Q: The target is a flagellar protein from Bacillaceae: MGEFVRNCRLCKEPMESSPFMMCPTCLIEGDRVRSFIRKHPLVSVEEISMSTNVDMEKVKNMVKLGLNNKHENKILK

The starting antibody Fv, numbered sequentially along each chain, is: VH: QVQLVQSGAEVKKPGASVKVSCKGSGYNFIYYALHWVRQAPGQRLEWIGEIFPHSGKTKYNQKFKGRVTLTVDISASTAYMELSSLRSEDTAVYYCARLLLLKGNRNALDIWGQGTLVTVSS VL: DVVMTQSPLSLPVTPGEPASISCRSSQSLLTSEGNNYLNWYLQKPGQSPQLLIYGASNRASGVPDRFSGSGSGTDFTLKISRVEAEDVGVYYCMQNFYYPITFGQGTKVEIK

Predicted structure:
Amino acid sequence: MGEFVRNCRLCKEPMESSPFMMCPTCLIEGDRVRSFIRKHPLVSVEEISMSTNVDMEKVKNMVKLGLNNKHENKILK
Amino acid sequence: QVQLVQSGAEVKKPGASVKVSCKGSGYNFIYYALHWVRQAPGQRLEWIGEIFPHSGKTKYNQKFKGRVTLTVDISASTAYMELSSLRSEDTAVYYCARLLLLKGNRNALDIWGQGTLVTVSS
Amino acid sequence: DVVMTQSPLSLPVTPGEPASISCRSSQSLLTSEGNNYLNWYLQKPGQSPQLLIYGASNRASGVPDRFSGSGSGTDFTLKISRVEAEDVGVYYCMQNFYYPITFGQGTKVEIK
Repeated sequence: MGEFVRNCRLCKEPMESSPFMMCPTCLIEGDRVRSFIRKHPLVSVEEISMSTNVDMEKVKNMVKLGLNNKHENKILK
Repeated sequence: QVQLVQSGAEVKKPGASVKVSCKGSGYNFIYYALHWVRQAPGQRLEWIGEIFPHSGKTKYNQKFKGRVTLTVDISASTAYMELSSLRSEDTAVYYCARLLLLKGNRNALDIWGQGTLVTVSS
Repeated sequence: DVVMTQSPLSLPVTPGEPASISCRSSQSLLTSEGNNYLNWYLQKPGQSPQLLIYGASNRASGVPDRFSGSGSGTDFTLKISRVEAEDVGVYYCMQNFYYPITFGQGTKVEIK
């Protein structure tokens, strides 16, 4: 049997089990970052972080965790 | 039953500090971010900040930068808000509230403490 | 900061009649994922706020079906189909998409 993950995939804070694998705060921040990127597809991580008020390391991790999302993968390279 | 119970009313002089406590019970305290919100008499609700109990990580409203500190004692399931350099306009009811994940990736402050009146007067 | 503007600020109502409260956001709260990050709260006299509506249109657990929320983007409405005496208090809209989180001025609903 494998271990159940009970930590937010993005910020590592403990949380209740959820089908989203992210805590409520990180779900909102993820939606904020994705919404910004769709309006501004050629911006840096630094510009994303400053404009969304989401911590830069968290923005970097969102792109890594969104490897199944084509839009997010296009930005960090 | 899930509840947040706050410390009692405080009367302070300008320039002093106040520390309000918020004890969570009936749920796993470290699984939920806590927010602090205040309401001055006749005014709208105003967000102060949030804290993640496990890590102690915080985010503050810039309006309060340098004057507010949020902390947690995990072993007591209690969060604290300290506001320094008090002014008369800091007179307000201070609330703590829990952030809950809701249906459809929505979330909201679902459980609120009863509020703590802080009065700042000379 | 995102400014939340409520109208009216005072709403005297006759019991049994409908009530409608509007909330306008200075920035769109509708995300590319289709979410509207707009919540409604009721603060009854002498009480802390309680959640009524989340995500613009979803009733919180235990909230009577006479309460409904609608709207998207920048314009939102809370409706009470038949106001009851227990519905008096101040109603707030709140956005939790942008930091800092911000609230409307409140709409005081009272029985006339």

A: All structures and binding effects discussed here are computed predictions, not experimental measurements.

Q: What does heavy-chain Y31A, in CDR-H1, do?

A: It is predicted to improve binding, and this mutant becomes the reference, the design on which substitutions are made and judged. Heavy-chain Tyr31 lies against the target's Pro14, Met15 and Glu16, whereas alanine reaches only Met15. Heavy-chain Leu99 and Leu101 also lose touch with target Thr25 and Phe20, respectively. The ring may fit awkwardly here, but these lost contacts do not explain the gain.

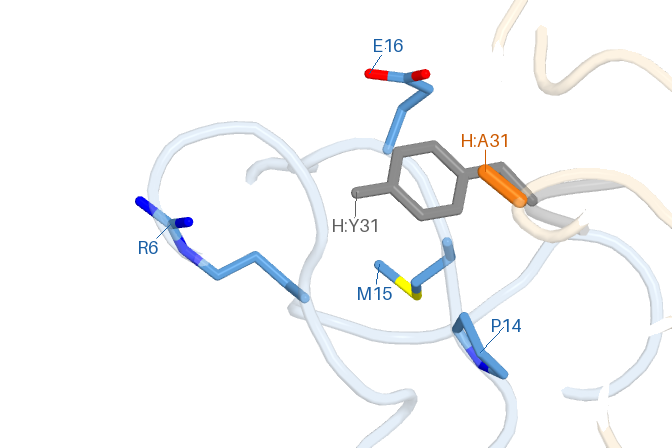
Heavy-chain Y31A, with the old side chain in gray, the new one in orange, and target Arg6, Pro14, Met15 and Glu16 in blue. Dashes in these pictures mark polar contacts in a single prediction; the description keeps to bonds found in a majority of the models.

Q: How about heavy-chain N107V, in CDR-H3?

A: The predicted effect is strongly positive, so valine joins the reference. Heavy-chain Asn107 touches Pro24 and Ile28 in a helical part of the target and hydrogen-bonds to the Pro24 backbone. Valine gives up that bond but keeps both neighbours, which suggests that this nonpolar patch prefers a compact hydrocarbon to an amide.

Other shifts may contribute. Light-chain Tyr98 now meets target Arg32, and light-chain Glu33 no longer sits close to the like charge of target Asp31. On the other hand, heavy-chain Leu101 leaves target Pro24, and light-chain Thr31 loses a hydrogen bond to target Asp31.

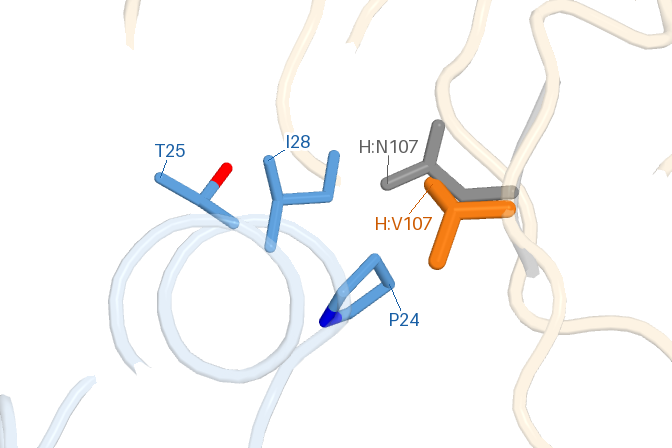
Heavy-chain N107V beside target Pro24, Thr25 and Ile28.

Q: And arginine at the same position, heavy-chain V107R?

A: This mutant is predicted to bind far worse, and Val107 stays. Valine rests on target Pro24 and Ile28, but the arginine mutant cannot be placed reliably, so its contacts are unknown. A long, charged side chain is probably a poor match for that small nonpolar patch.

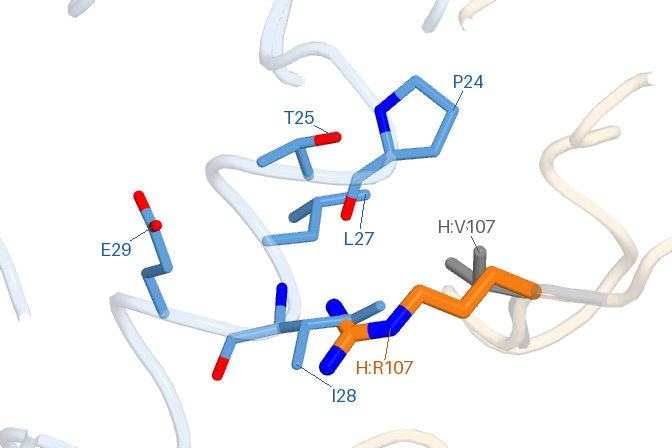
Heavy-chain V107R laid onto the reference pose, with target Pro24, Thr25, Leu27, Ile28 and Glu29.

Q: What happens with light-chain F97Q, in CDR-L3?

A: It is predicted to impair binding severely and is not kept. Light-chain Phe97 presses against Asp31 and Arg32 on the target helix and makes a backbone hydrogen bond with Arg32. Glutamine retains only that bond. Heavy-chain Leu99 regains target Thr25 and light-chain Glu33 forms a salt bridge with target Arg34, but these apparently cannot replace the broad surface of the aromatic ring.

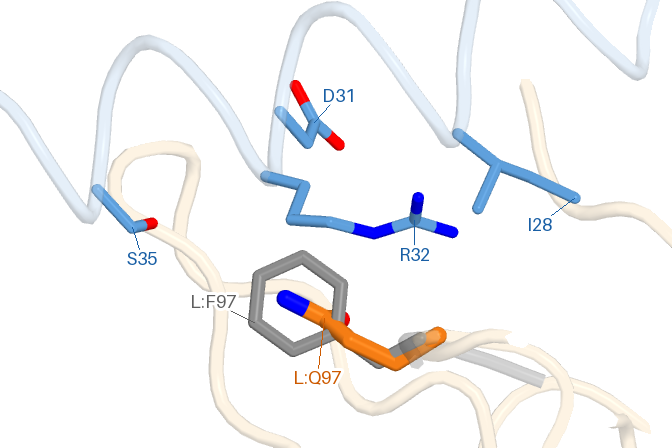
Light-chain F97Q with target Ile28, Asp31, Arg32 and Ser35.

Q: How does light-chain Y37R, in CDR-L1, fare?

A: The predicted effect is strongly negative, leaving the reference unchanged. Light-chain Tyr37 contacts target Ile28 and Asp31 and hydrogen-bonds to the latter. Arginine could in principle pair with the aspartate, but no dependable bound arrangement emerges for this mutant. The site seems to need tyrosine's rigid ring and hydroxyl more than an opposite charge.

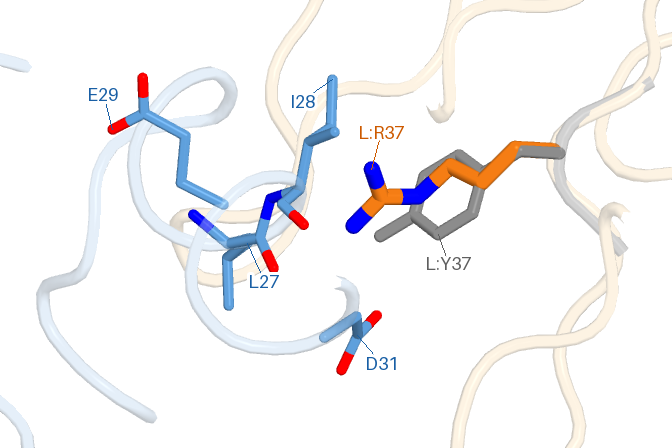
Light-chain Y37R overlaid on the reference pose, near target Leu27, Ile28, Glu29 and Asp31.

Q: What about light-chain E33L, in the same loop?

A: It is predicted to diminish binding, so glutamate remains. In the reference, light-chain Glu33 only grazes target Asp31 and Arg34. Leucine makes fuller contact with both, and light-chain Thr31 and Asn35 gain hydrogen bonds to target Asp31. However, heavy-chain Asn105 loses target Leu27, and light-chain Tyr98 loses target Arg32. The cost may come from those losses, or from putting a greasy side chain against charged ones.

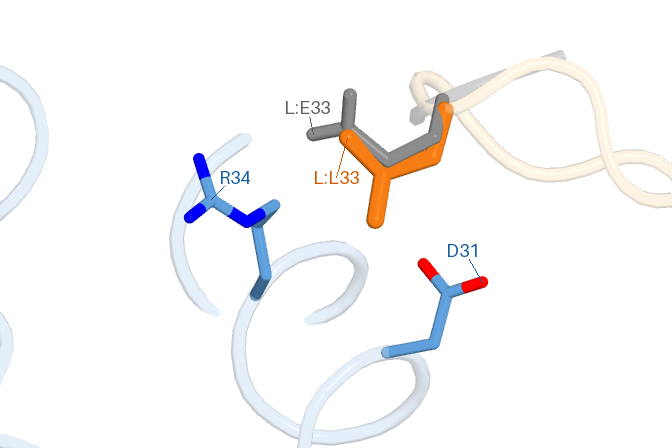
Light-chain E33L next to target Asp31 and Arg34.

Q: What is the effect of light-chain T31K, also in CDR-L1?

A: The mutant is predicted to bind much worse and is set aside. Light-chain Thr31 sits against target Asp31, while the lysine mutant's placement is too uncertain to assign contacts. Although the charges are complementary, there may be too little room for so long a side chain.

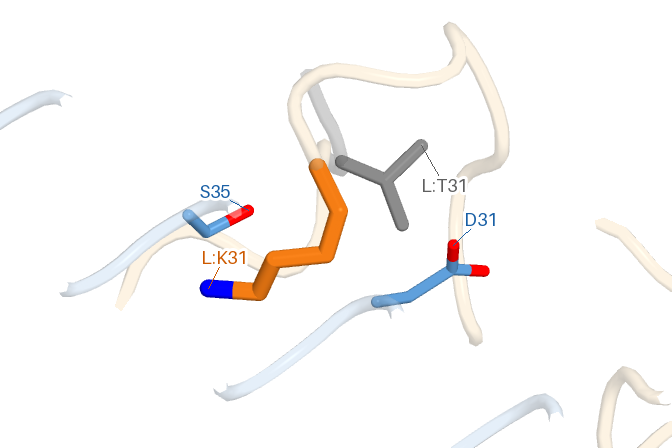
Light-chain T31K laid onto the reference pose, with target Asp31 and Ser35.

Q: Back in CDR-H1, what does heavy-chain I30Y do?

A: Predicted binding is essentially unchanged, and the reference keeps isoleucine. Heavy-chain Ile30 touches Pro14 on a target strand. Tyrosine preserves that contact and extends to Val5 in a target loop, but the extra reach seems to be worth little.

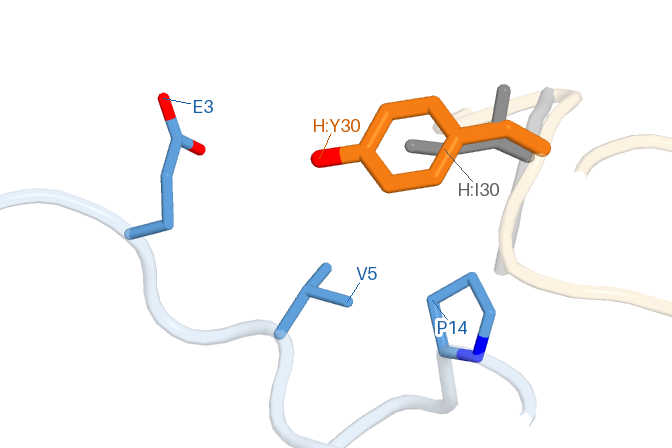
Heavy-chain I30Y with target Glu3, Val5 and Pro14.

Q: And light-chain T31S?

A: It is predicted to boost binding and is carried into the reference. Like threonine, serine lies against target Asp31, but it also forms a hydrogen bond to it. Next door, light-chain Ser32 gains a hydrogen bond and closer contact with target Ser35, although light-chain Glu33 again approaches the like charge of target Asp31.

Dropping threonine's methyl group plausibly lets the hydroxyl orient better and the loop settle against the helix. A tight space would also fit the lysine result.

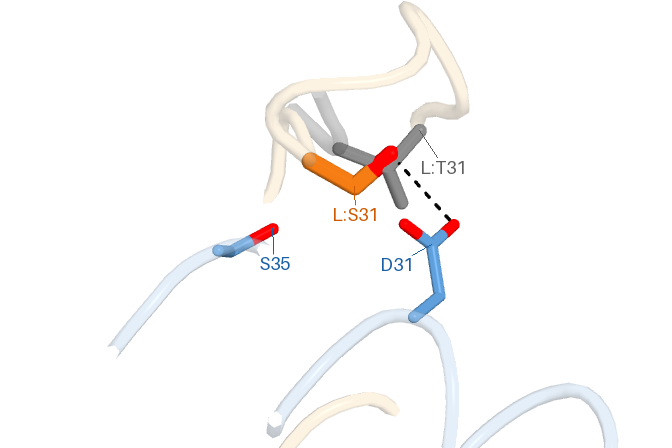
Light-chain T31S beside target Asp31 and Ser35.

Q: What comes of light-chain Y98R, in CDR-L3?

A: This substitution is predicted to diminish binding sharply, so tyrosine stays. Light-chain Tyr98 lies against target Arg32, whereas the new arginine hardly reaches it. An aromatic ring is a good partner for a guanidinium group, and replacing it with another positive charge probably adds repulsion as well as removing contact.

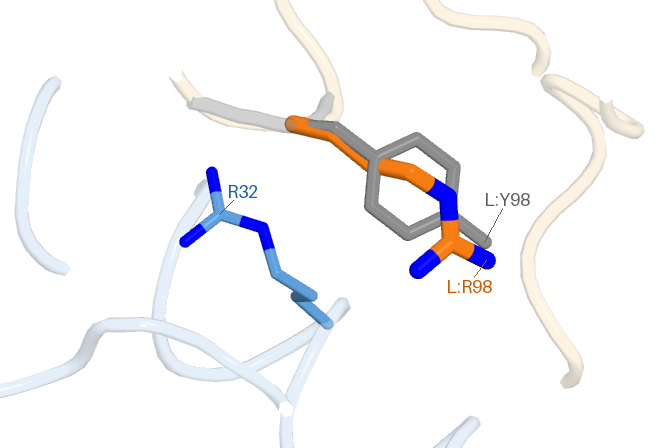
Light-chain Y98R with target Arg32.

Q: How does lysine compare there, in light-chain Y98K?

A: It too is predicted to bind far worse than the reference and is dropped. No trustworthy structure shows what replaces the tyrosine's contact with target Arg32. Both substitutions remove a ring and add a positive charge, so they cannot tell us which change matters more.

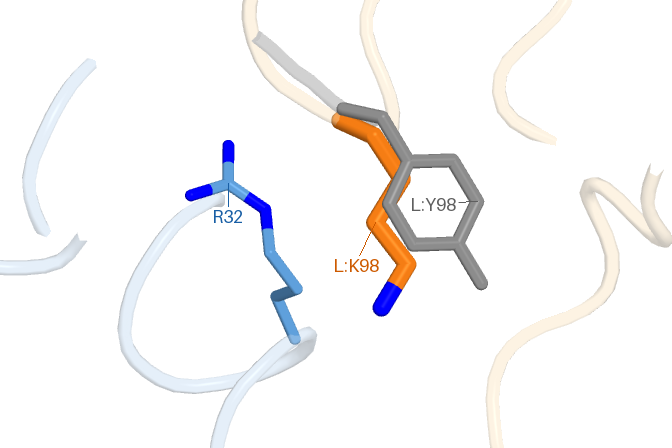
Light-chain Y98K overlaid on the reference pose, beside target Arg32.

Q: What about the neighbouring position, with light-chain Y99N?

A: The predicted effect is about neutral, and the reference stands. Light-chain Tyr99 hydrogen-bonds to target Glu29 and contacts Glu29, Arg32 and Asn53, while asparagine merely brushes the last two. Heavy-chain Lys59 meanwhile trades a hydrogen bond to target Asn53 for a salt bridge with target Glu29, which may offset the loss.

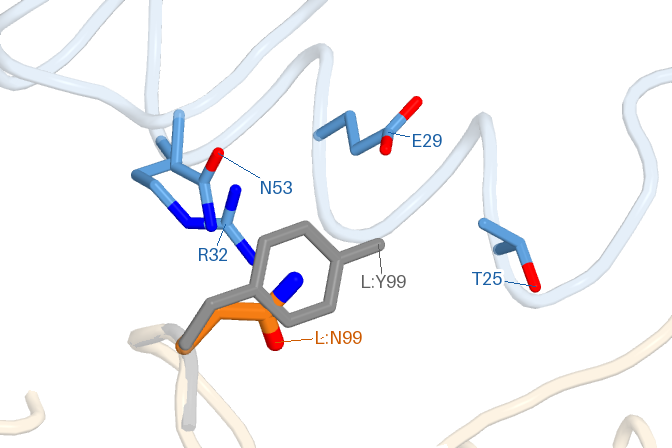
Light-chain Y99N with target Thr25, Glu29, Arg32 and Asn53.

Q: What does light-chain S32V do in CDR-L1?

A: The mutant is predicted to bind about as well as the reference, which retains serine. Light-chain Ser32 touches target Ser35 and Arg38, with both side-chain and backbone hydrogen bonds to Ser35. Valine loses the side-chain bond, keeps the rest and adds contact with target Arg34. The added surface may balance the missing hydroxyl.

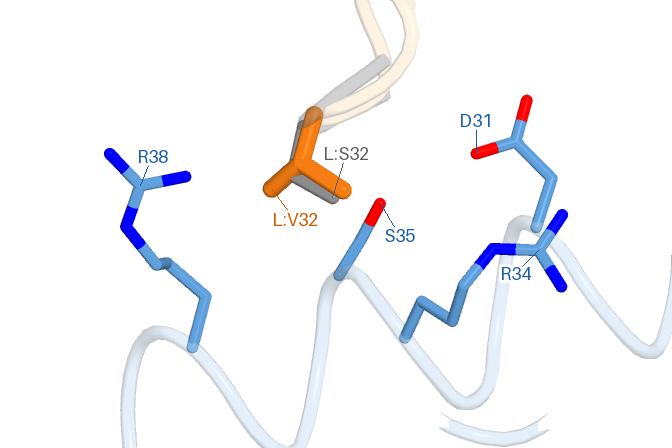
Light-chain S32V near target Asp31, Arg34, Ser35 and Arg38.

Q: And light-chain Y37G?

A: It is predicted to impair binding greatly and is not adopted. Glycine has no side chain to reproduce tyrosine's contact with target Ile28 or its hydrogen bond to target Asp31, and the mutant's bound position is unresolved. Together with the arginine result, this suggests that tyrosine itself contributes, since removing the side chain and substituting a long, charged one are both costly.

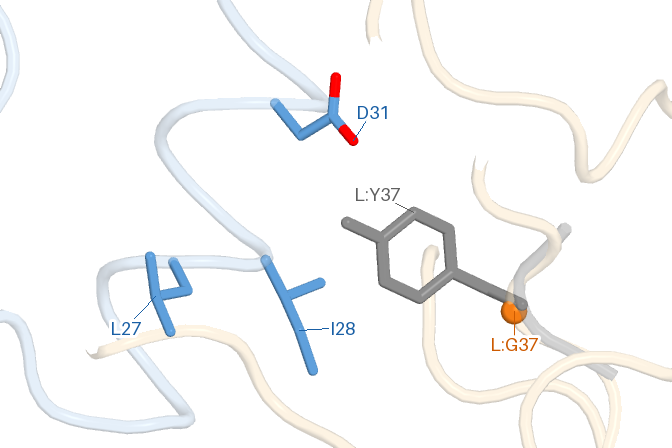
Light-chain Y37G laid onto the reference pose, with target Leu27, Ile28 and Asp31.

Q: How does light-chain Y99P turn out?

A: Predicted binding stays about level, so tyrosine is retained. Proline still touches target Arg32 and Asn53 but loses tyrosine's contact and hydrogen bond with target Glu29. Heavy-chain Lys59 again forms a salt bridge with that glutamate, this time giving up its hydrogen bonds to both the backbone and side chain of target Asn53. As in the asparagine mutant, the lysine may be compensating.

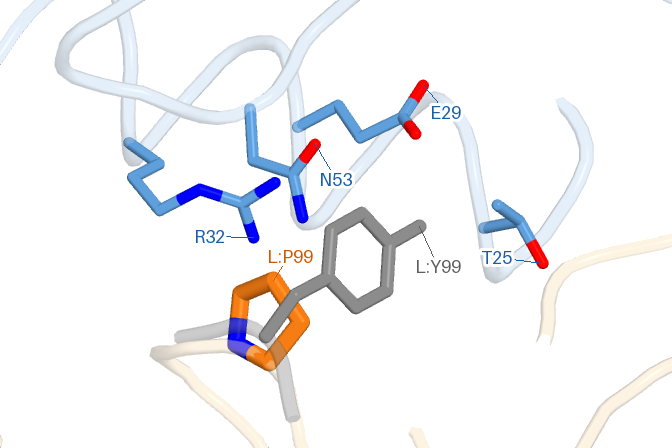
Light-chain Y99P with target Thr25, Glu29, Arg32 and Asn53.

Q: Which design ranks highest overall?

A: The one carrying heavy-chain Y31A+N107V and light-chain T31S. It is predicted to bind far better than the starting design, and its interface is modelled with confidence. Its sequence is: VH: QVQLVQSGAEVKKPGASVKVSCKGSGYNFIAYALHWVRQAPGQRLEWIGEIFPHSGKTKYNQKFKGRVTLTVDISASTAYMELSSLRSEDTAVYYCARLLLLKGNRVALDIWGQGTLVTVSS VL: DVVMTQSPLSLPVTPGEPASISCRSSQSLLSSEGNNYLNWYLQKPGQSPQLLIYGASNRASGVPDRFSGSGSGTDFTLKISRVEAEDVGVYYCMQNFYYPITFGQGTKVEIK

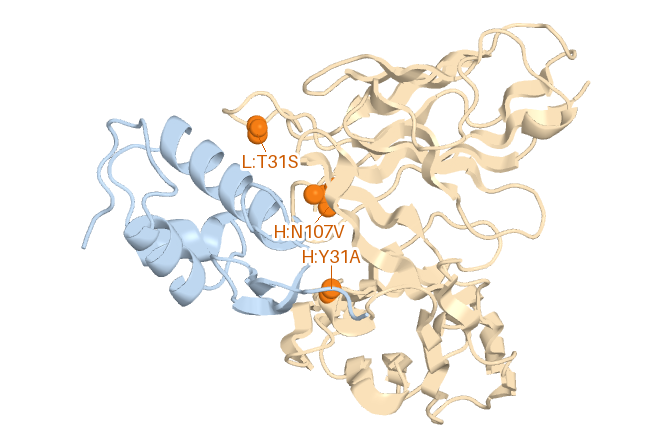
The whole final complex, with the target in pale blue, the binder in pale orange and the side chains that differ from the start as orange spheres.

Q: What does this target want from a binder?

A: The predictions favor a close fit along the target's helical surface from Pro24 to Arg38. That means a compact nonpolar side chain at heavy-chain position 107, against target Pro24 and Ile28. It also means aromatic rings at light-chain Tyr37, Phe97 and Tyr98, which together cover target Ile28, Asp31 and Arg32. Small residues are favored at position 31 of both chains: light-chain serine to hydrogen-bond with target Asp31, and heavy-chain alanine beside target Met15. At light-chain position 33, glutamate is preferred to leucine and forms a salt bridge with target Arg34 in the final design.

Heavy-chain position 30 and light-chain positions 32 and 99 tolerate the substitutions tried, with no predicted gain. The predictions argue against removing the rings at light-chain positions 37, 97 and 98. They also disfavor long, positively charged side chains at heavy-chain position 107 and light-chain positions 31, 37 and 98, even where an acidic target residue lies close by.